Scientist: The target is the PTS EIIA type-2 domain-containing protein from Enterocloster clostridioformis.

Target sequence: MKQIRKKKMRRIAAKTELSAYQLFHSSLVYHFPERTHKRELISFLCARLEEAGYVTEDYEQTVLDREETTSTVLELGVAIPHGAAFCVCHPVIAAAILEEPVDWGRDRRVDRIFLLALNLDERLKAKGQIIRFYSAIVTLLDDEEAYEEFRRLKGQEEIADYLNSMVKGDRKV

Starting binder: MTAEERFDAFLEMPLDEQIAYLEREGRTGSHELFGELFSGADASPRRIRILRKIYRDLVELLKEIRARRAARR

Computed backbone of the complex, before any changes:
Amino acid sequence: MKQIRKKKMRRIAAKTELSAYQLFHSSLVYHFPERTHKRELISFLCARLEEAGYVTEDYEQTVLDREETTSTVLELGVAIPHGAAFCVCHPVIAAAILEEPVDWGRDRRVDRIFLLALNLDERLKAKGQIIRFYSAIVTLLDDEEAYEEFRRLKGQEEIADYLNSMVKGDRKV
Amino acid sequence: MTAEERFDAFLEMPLDEQIAYLEREGRTGSHELFGELFSGADASPRRIRILRKIYRDLVELLKEIRARRAARR
């Protein structure tokens, strides 16, 4: 009994380490059908991540502070707000899909927001996928046809699956 | 060297070397770490604008880790 339980625990731990890390979850894809504002949106997403145990309670303020130094707006209506790595317990990316674009500063409006709860410490086992995400988002935003295909996805699971496939090295045509 | 081999080599660098690598590429505008993933040497102005922001963000994240390790809290 004791030896069998120890062996099972080691198998579970090894399986957990060998499982592909997952940066995106369908439960962290949010649709916003009504108008919102930058600060409210960031606060909403950070609260969801804290509630789920991905980040500490201080994380939200670090995201707001970071956004104040330099805007995280990219291209094509996309922003990638992020906060302090030391507040991130388990790296994850939350996605917000807005029907009404929100002002993100510098005369830029966004309707796709990726809140990047990131920590590049190798011990968290997500560094490779995180850096792949940065590469993938450049490719996605430089390819308007691919970006429009992404924008047509409506389901939380479809969106999470698409985003996970981008960071797992799927070949780009 | 393939894009995947270059990416893997970067991941294996020590932290200080990763920071220096990204800072050098950011200064020179080479962006070779992600270049082959974009299927060409000619980067559009949009691609260049995105890459500059990505490199800055990555350097900031790596430096945060370095600062935390140096503080030994």
């Amino acid at each position: 009994m004791k030896q069998i339980r120890k062996k099972k625990m080691r198998r579970i731990a090894a399986k957990t380490e060998l499982s592909a890390y997952q940066l995106f979850h369908s439960s962290l894809v949010y649709h916003f059908p009504e108008r919102t504002h930058k600060r409210e949106l960031i606060s909403f997403l950070c609260a969801r991540l804290e509630e789920a145990g991905y980040v500490t309670e201080d994380y939200e303020q670090t995201v707001l502070d970071r956004e104040e130094t330099t805007s995280t707006v990219l291209e094509l209506g996309v922003a990638i707000p992020h906060g302090a790595a030391f507040c991130v317990c388990h790296p994850v990316i939350a996605a917000a899909i807005l029907e009404e674009p929100v002002d993100w500063g510098r005369d830029r409006r966004v309707d796709r927001i990726f809140l990047l709860a990131l920590n590049l410490d190798e011990r968290l086992k997500a560094k490779g996928q995180i850096i792949r995400f940065y590469s993938a988002i450049v490719t996605l935003l430089d390819d308007e046809e691919a970006y429009e295909e992404f924008r047509r996805l409506k389901g939380q699971e479809e969106i999470a699956d698409y985003l996970n496939s981008m960071v797992k090295g799927d070949r780009k045509v | 060297m393939t894009a995947e081999e270059r990416f893997d080599a970067f991941l294996e660098m020590p932290l200080d070397e990763q920071i220096a690598y990204l800072e050098r590429e950011g200064r020179t505008g080479s962006h070779e770490l992600f270049g082959e993933l974009f299927s060409g040497a000619d980067a559009s102005p949009r691609r260049i604008r995105i890459l500059r922001k990505i490199y800055r963000d990555l350097v900031e994240l790596l430096k945060e880790i370095r600062a935390r390790r140096a503080a030994r809290r």

Colleague: Every structure and binding effect here is predicted, not measured.

Scientist: I'm curious whether R49→N, L58→W and I65→N leave the target bound more firmly than the starting binder does.

Colleague: No, far less firmly, by prediction. In the starting binder's third helix, R49 forms a salt bridge with target E75, while L58 and I65 rest against target Y134 and L120. The variant cannot be placed reliably, so contacts don't explain the loss. We keep the starting design.

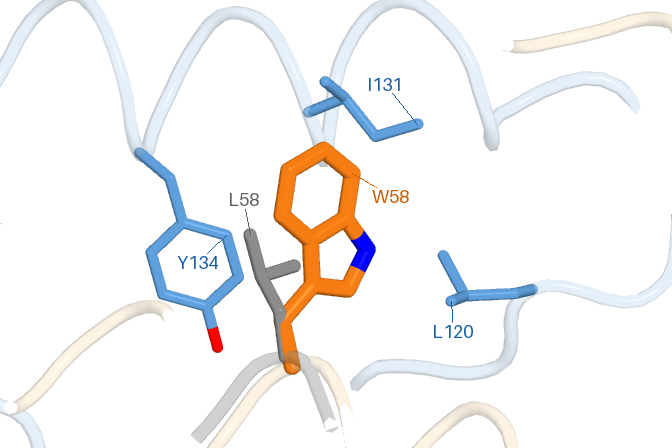
L58→W near target L120, I131 and Y134, with the old side chain gray, the new one orange and target residues blue. Only one of the repeated predictions is pictured each time, with dashes for its possible hydrogen bonds; the text follows the consensus of the predictions, so the two can differ.

Scientist: How does I54→V stack up against the current lead?

Colleague: Ahead in predicted binding, so it becomes the lead. In helix 3, isoleucine contacts target Y134; valine keeps that contact and adds target V138. The smaller side chain probably seats better on this hydrophobic patch.

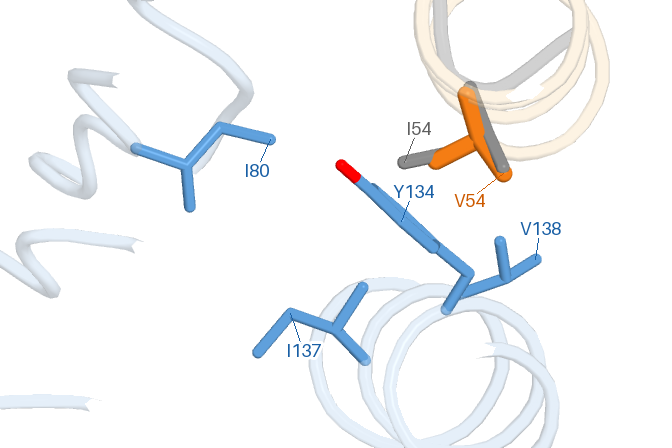
I54→V among target I80, Y134, I137 and V138.

Scientist: Any binding penalty from F34→A, K53→S and R72→N?

Colleague: Yes, a large predicted one. The binder's loop residue F34 covers target I131, Y134 and S135, whereas alanine only grazes S135. Serine loses K53's hydrogen bond to the target's V73 backbone. Removing R72's possible repulsion with target R123 apparently cannot compensate.

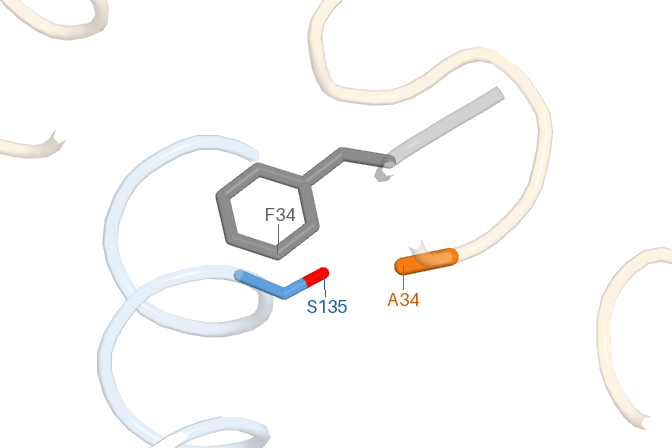
F34→A beside target S135, with the old binder overlaid on the new pose.

Scientist: Could R49→H, L51→V and R68→F boost binding?

Colleague: No, they likely reduce it. Histidine still touches target E75 but loses the salt bridge, a plausible cost. Valine retains the contact with target V138, and phenylalanine sits more fully against target F86 than arginine does.

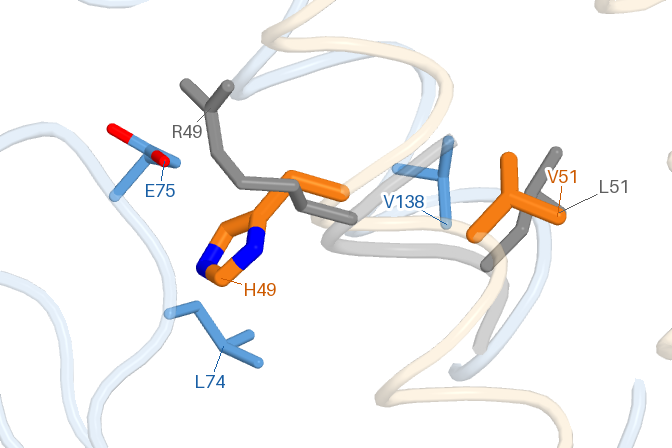
R49→H and L51→V near target L74, E75 and V138.

Scientist: Would F7→I, D57→F and I65→L compromise the binder's hold?

Colleague: Unlikely; the predicted hold tightens, and all three carry forward. F57 trades aspartate's salt bridge with target R66 for a seat among target T72, I80, H82 and Y134, which may suit an aromatic ring. L65 adds target D121 to its L120 contact. In helix 1, I7 keeps target R132 but leaves I131, and binder D8 now pairs with R132. No mutation gets individual credit.

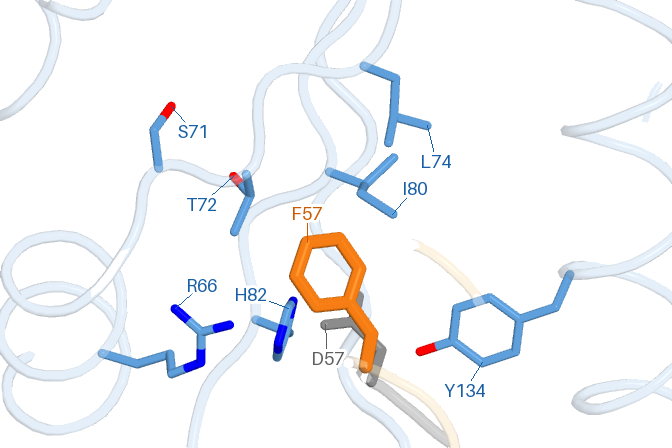
D57→F among target R66, T72, I80, H82 and Y134.

Scientist: Is it correct that Q18→R, V54→L and L61→Q together outperform the current lead?

Colleague: No, the variant is predicted to underperform. In helix 2, R18 swaps a hydrogen bond with target K127 for a salt bridge with target E122. L54 loses target V138, and polar Q61 only brushes target L118 and L120, where leucine nestles. Poorer hydrophobic contact may outweigh the new charge pair.

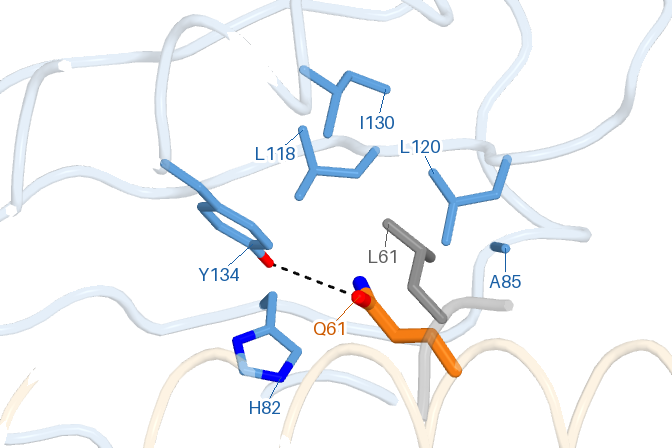
L61→Q near target H82, L118, L120 and Y134.

Scientist: Do F34→S, R46→Y and R68→E leave the target bound more firmly?

Colleague: Less firmly, in the model. Serine gives up most of F34's contact, and tyrosine loses R46's salt bridge with target E144. E68 leaves target F86 and pairs with target R123, but also approaches the like-charged target D121.

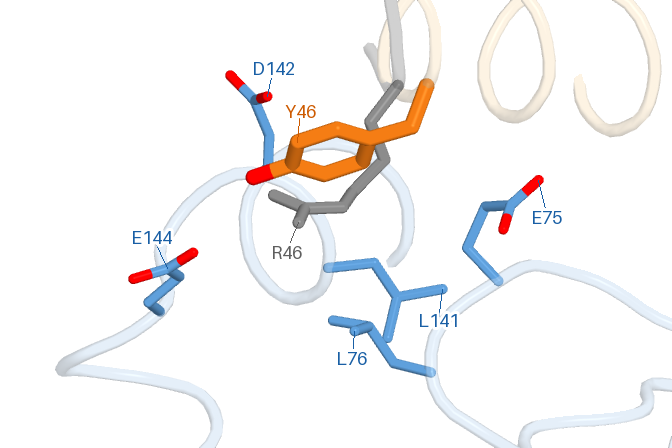
R46→Y near target E75, D142 and E144.

Scientist: Where does a variant with L11→E, S44→D and I50→T stand?

Colleague: Behind the current lead in predicted binding. E11 gains a salt bridge with target R132 but leaves target K127 and G128. In the binder's loop, D44 replaces a hydrogen bond to target D142 with probable repulsion. T50 keeps target V138 but loses E75 and L141.

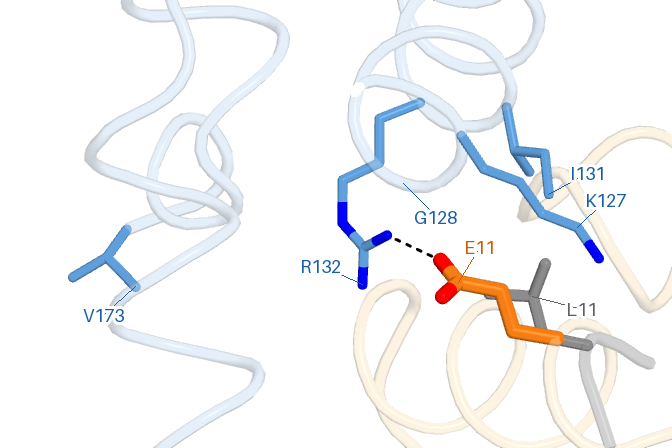
L11→E near target K127, G128, I131 and R132.

Scientist: Is there a penalty for E4→Q, I50→K and L62→A?

Colleague: A large one is predicted. Q4 hydrogen-bonds to target R132 and K50 pairs with target D142, but lysine abandons isoleucine's contacts with target V138 and L141. Alanine scarcely reaches target L120, which L62 lies against. The polar gains seem a poor exchange for hydrophobic contact.

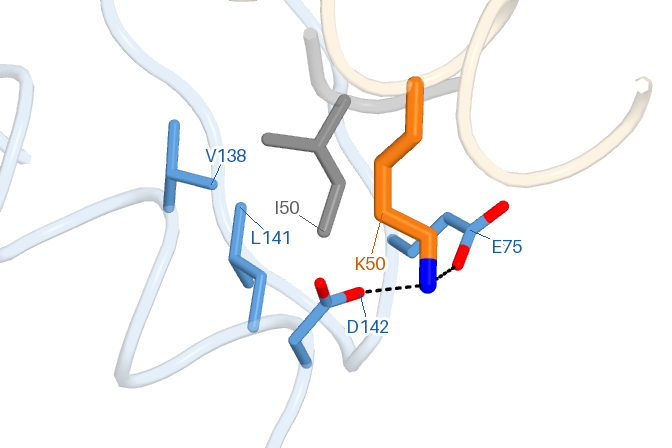
I50→K near target E75, V138, L141 and D142.

Scientist: Could S44→T, L51→V and F57→Y strengthen binding?

Colleague: No, they likely weaken it. T44 preserves the hydrogen bond to target D142, and V51 still meets target V138. However, Y57 loses target Y134, and binder F34 slips off target I131, as in the other variant containing L51→V. The cause isn't isolated.

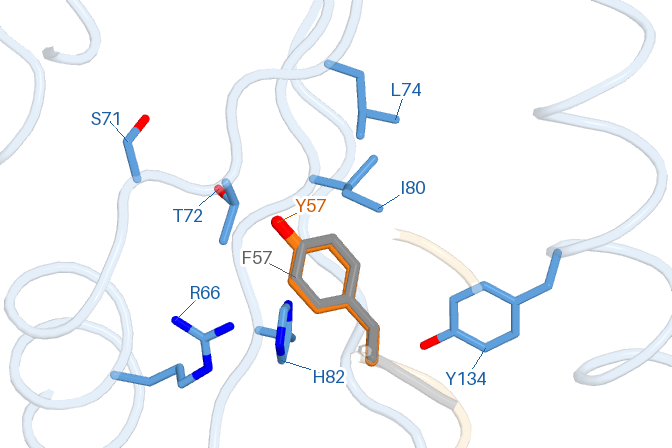
F57→Y among target T72, I80, H82 and Y134.

Scientist: Would F34→Y, I50→V and V54→I loosen the hold?

Colleague: Yes, the predicted hold is far weaker. Y34 and V50 keep their predecessors' partners, and tyrosine adds a hydrogen bond to the target's I131 backbone. I54 loses target V138, and binder F57 loses target Y134. These modest shifts don't fully explain such a drop.

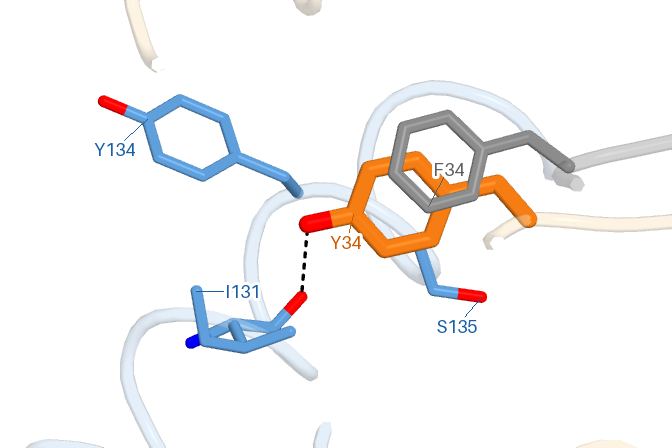
F34→Y beside target I131, Y134 and S135.

Scientist: Does F34→N alone outperform the current lead?

Colleague: No, its predicted binding is weaker. Asparagine makes no lasting contact with the target, suggesting that a small polar group cannot replace the ring lying across target I131, Y134 and S135.

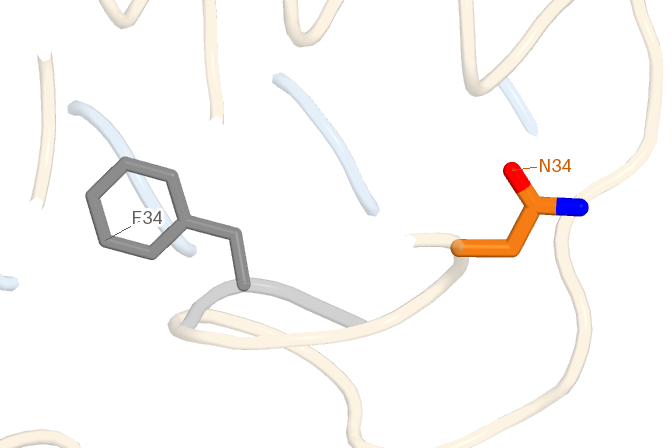
F34→N, with the old binder overlaid on the new pose.

Scientist: I wonder whether A3→K, L58→I and R68→E give a firmer grip.

Colleague: Yes, firmer by prediction, and this variant becomes the lead. K3, in helix 1, hydrogen-bonds to target T139, where alanine has no stable contact. I58 retains leucine's partners, target I131 and Y134. E68 leaves target F86 and sits near negatively charged target D121. The new hydrogen bond may help, but these mutations aren't separated.

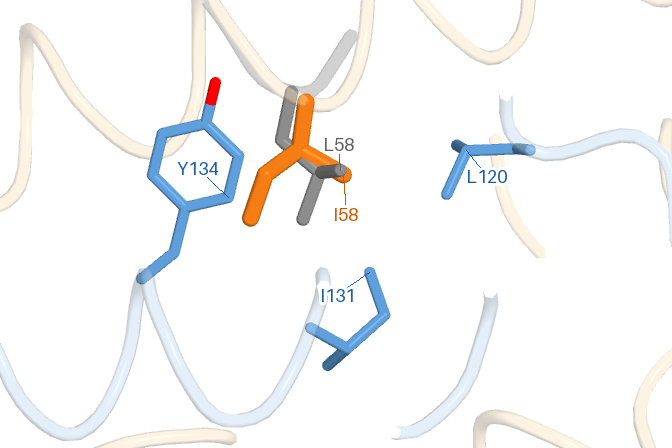
L58→I near target L120, I131 and Y134.

Scientist: How does F34→Y by itself compare with the current lead?

Colleague: It falls behind in predicted binding. This time tyrosine has no persistent contact with target I131, Y134 or S135. Both variants containing it fare worse despite different contacts, so the added hydroxyl seems unwelcome, though why is unclear.

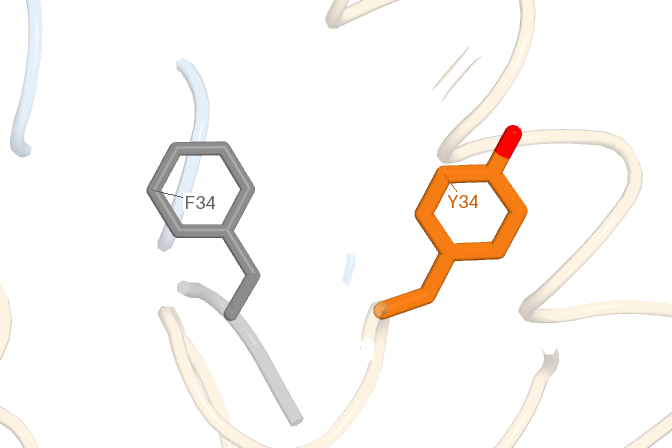
F34→Y, with the old binder overlaid on the new pose.

Scientist: Any cost to F10→R?

Colleague: Yes, a large predicted cost. In helix 1, phenylalanine rests on target I131, while arginine finds no stable partner. Binder K3, I7 and L11 lose contacts too, so F10 probably helps anchor this helix on a surface unsuited to charge.

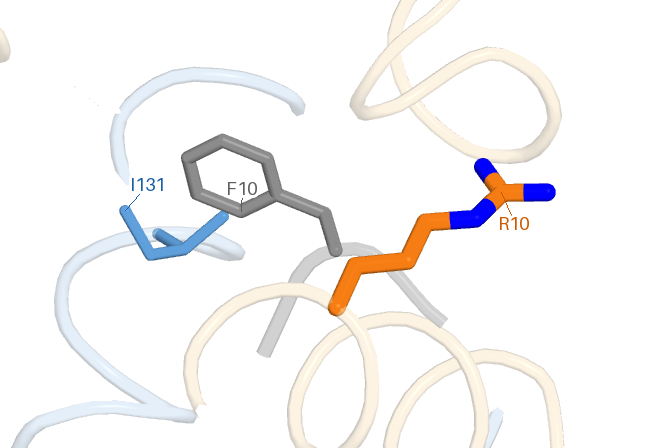
F10→R beside target I131.

Scientist: Could R46→N, V54→Y and L65→M improve binding?

Colleague: No, they likely reduce it sharply. N46 loses target E75 and E144, and M65 loses target D121. Y54 touches more of the target, including L74, I137 and L141, but the binder shifts, and its I50 and K53 lose contacts. The bulky ring may wedge helix 3 out of place.

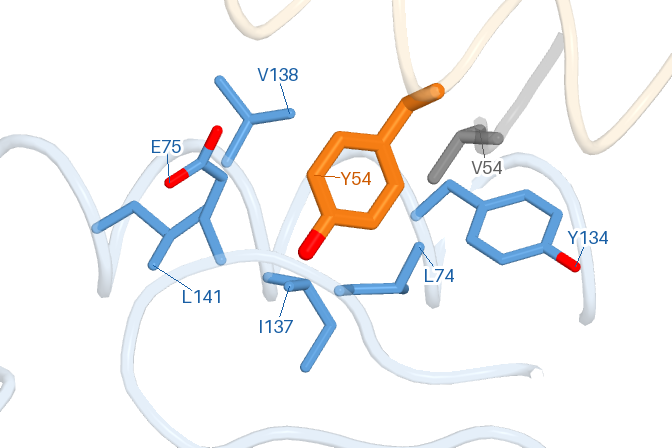
V54→Y among target L74, Y134, I137, V138 and L141.

Scientist: Would I7→V, L11→F and L62→V compromise the hold?

Colleague: Yes, severely, according to the prediction. V7 moves from target R132 to I131, F11 loses target G128, and V62 hardly reaches target L120. Binder K3, E4 and F10 also lose contacts, suggesting that helix 1 sits less well.

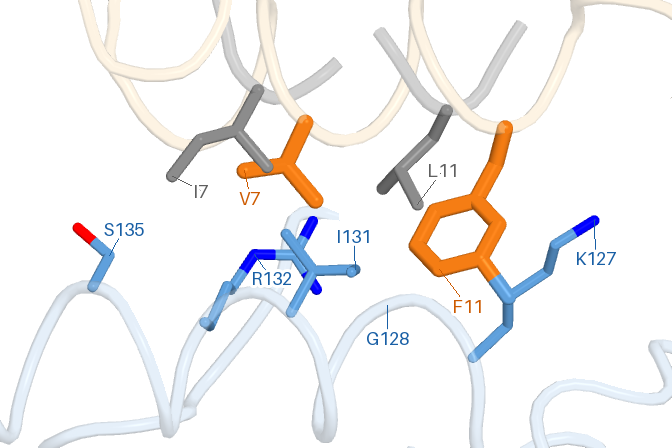
L11→F and I7→V near target K127, G128, I131 and R132.

Scientist: Is it fair to say D8→E, K53→M and E64→L outperform the current lead?

Colleague: No, they are predicted to underperform. E8 preserves the salt bridge with target R132. M53 still touches target L74 and escapes lysine's like-charge encounter with target R108, but cannot hydrogen-bond to the target's V73 backbone. L64 likewise loses glutamate's bond to the target's A85 backbone. Those lost bonds plausibly explain the decline.

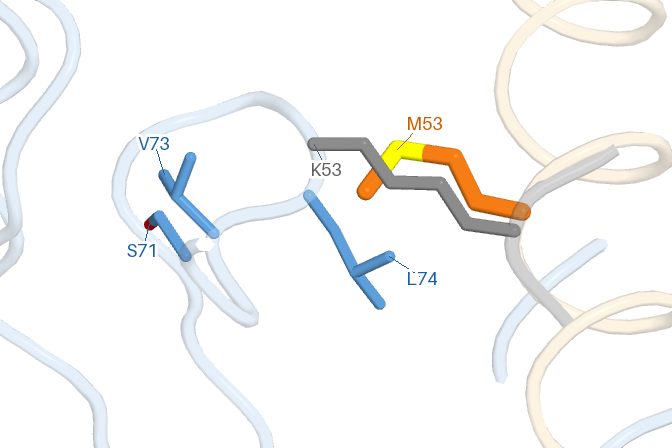
K53→M near target S71, V73 and L74.

Scientist: Which design is best overall?

Colleague: The one carrying A3→K, F7→I, I54→V, D57→F, L58→I, I65→L and R68→E. It has a confidently modelled interface and is predicted to bind far better than the start.

Final binder: MTKEERIDAFLEMPLDEQIAYLEREGRTGSHELFGELFSGADASPRRIRILRKVYRFIVELLKELRAERAARR

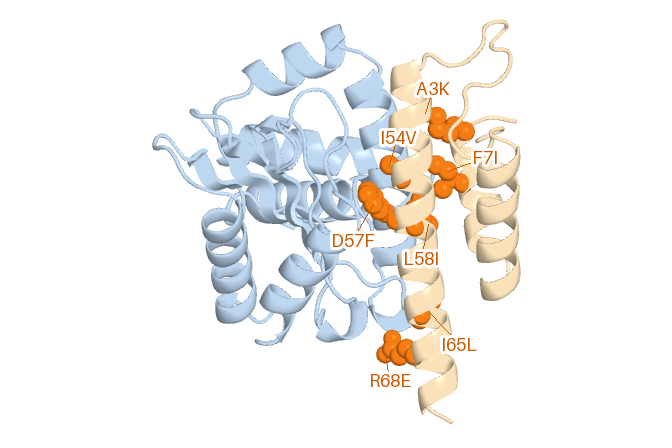
The final complex, with the target pale blue, the binder pale orange and the changed side chains as orange spheres.

Scientist: What does this target want from a binder?

Colleague: The predictions favor well-fitted hydrophobic side chains over target I131, Y134, V138 and L141: binder F10, L11, F34, I50, V54 and I58. Single mutations give the clearest evidence, supporting phenylalanine at 10 and 34 and valine at 54. Grouped mutations suggest phenylalanine at 57, beside target I80 and H82, and leucines at 61, 62 and 65 around target L120.

Around that core, they favor binder arginines at 46 and 49 facing target E144 and E75, acidic residues at 4 and 8 facing target R132, and hydrogen bonds from binder K3, S44, K53 and E64.

They argue against tyrosine or small residues at binder position 34, bulk at 54, shortening at 62, a negative charge beside target D142, and trading hydrophobic contacts for new salt bridges.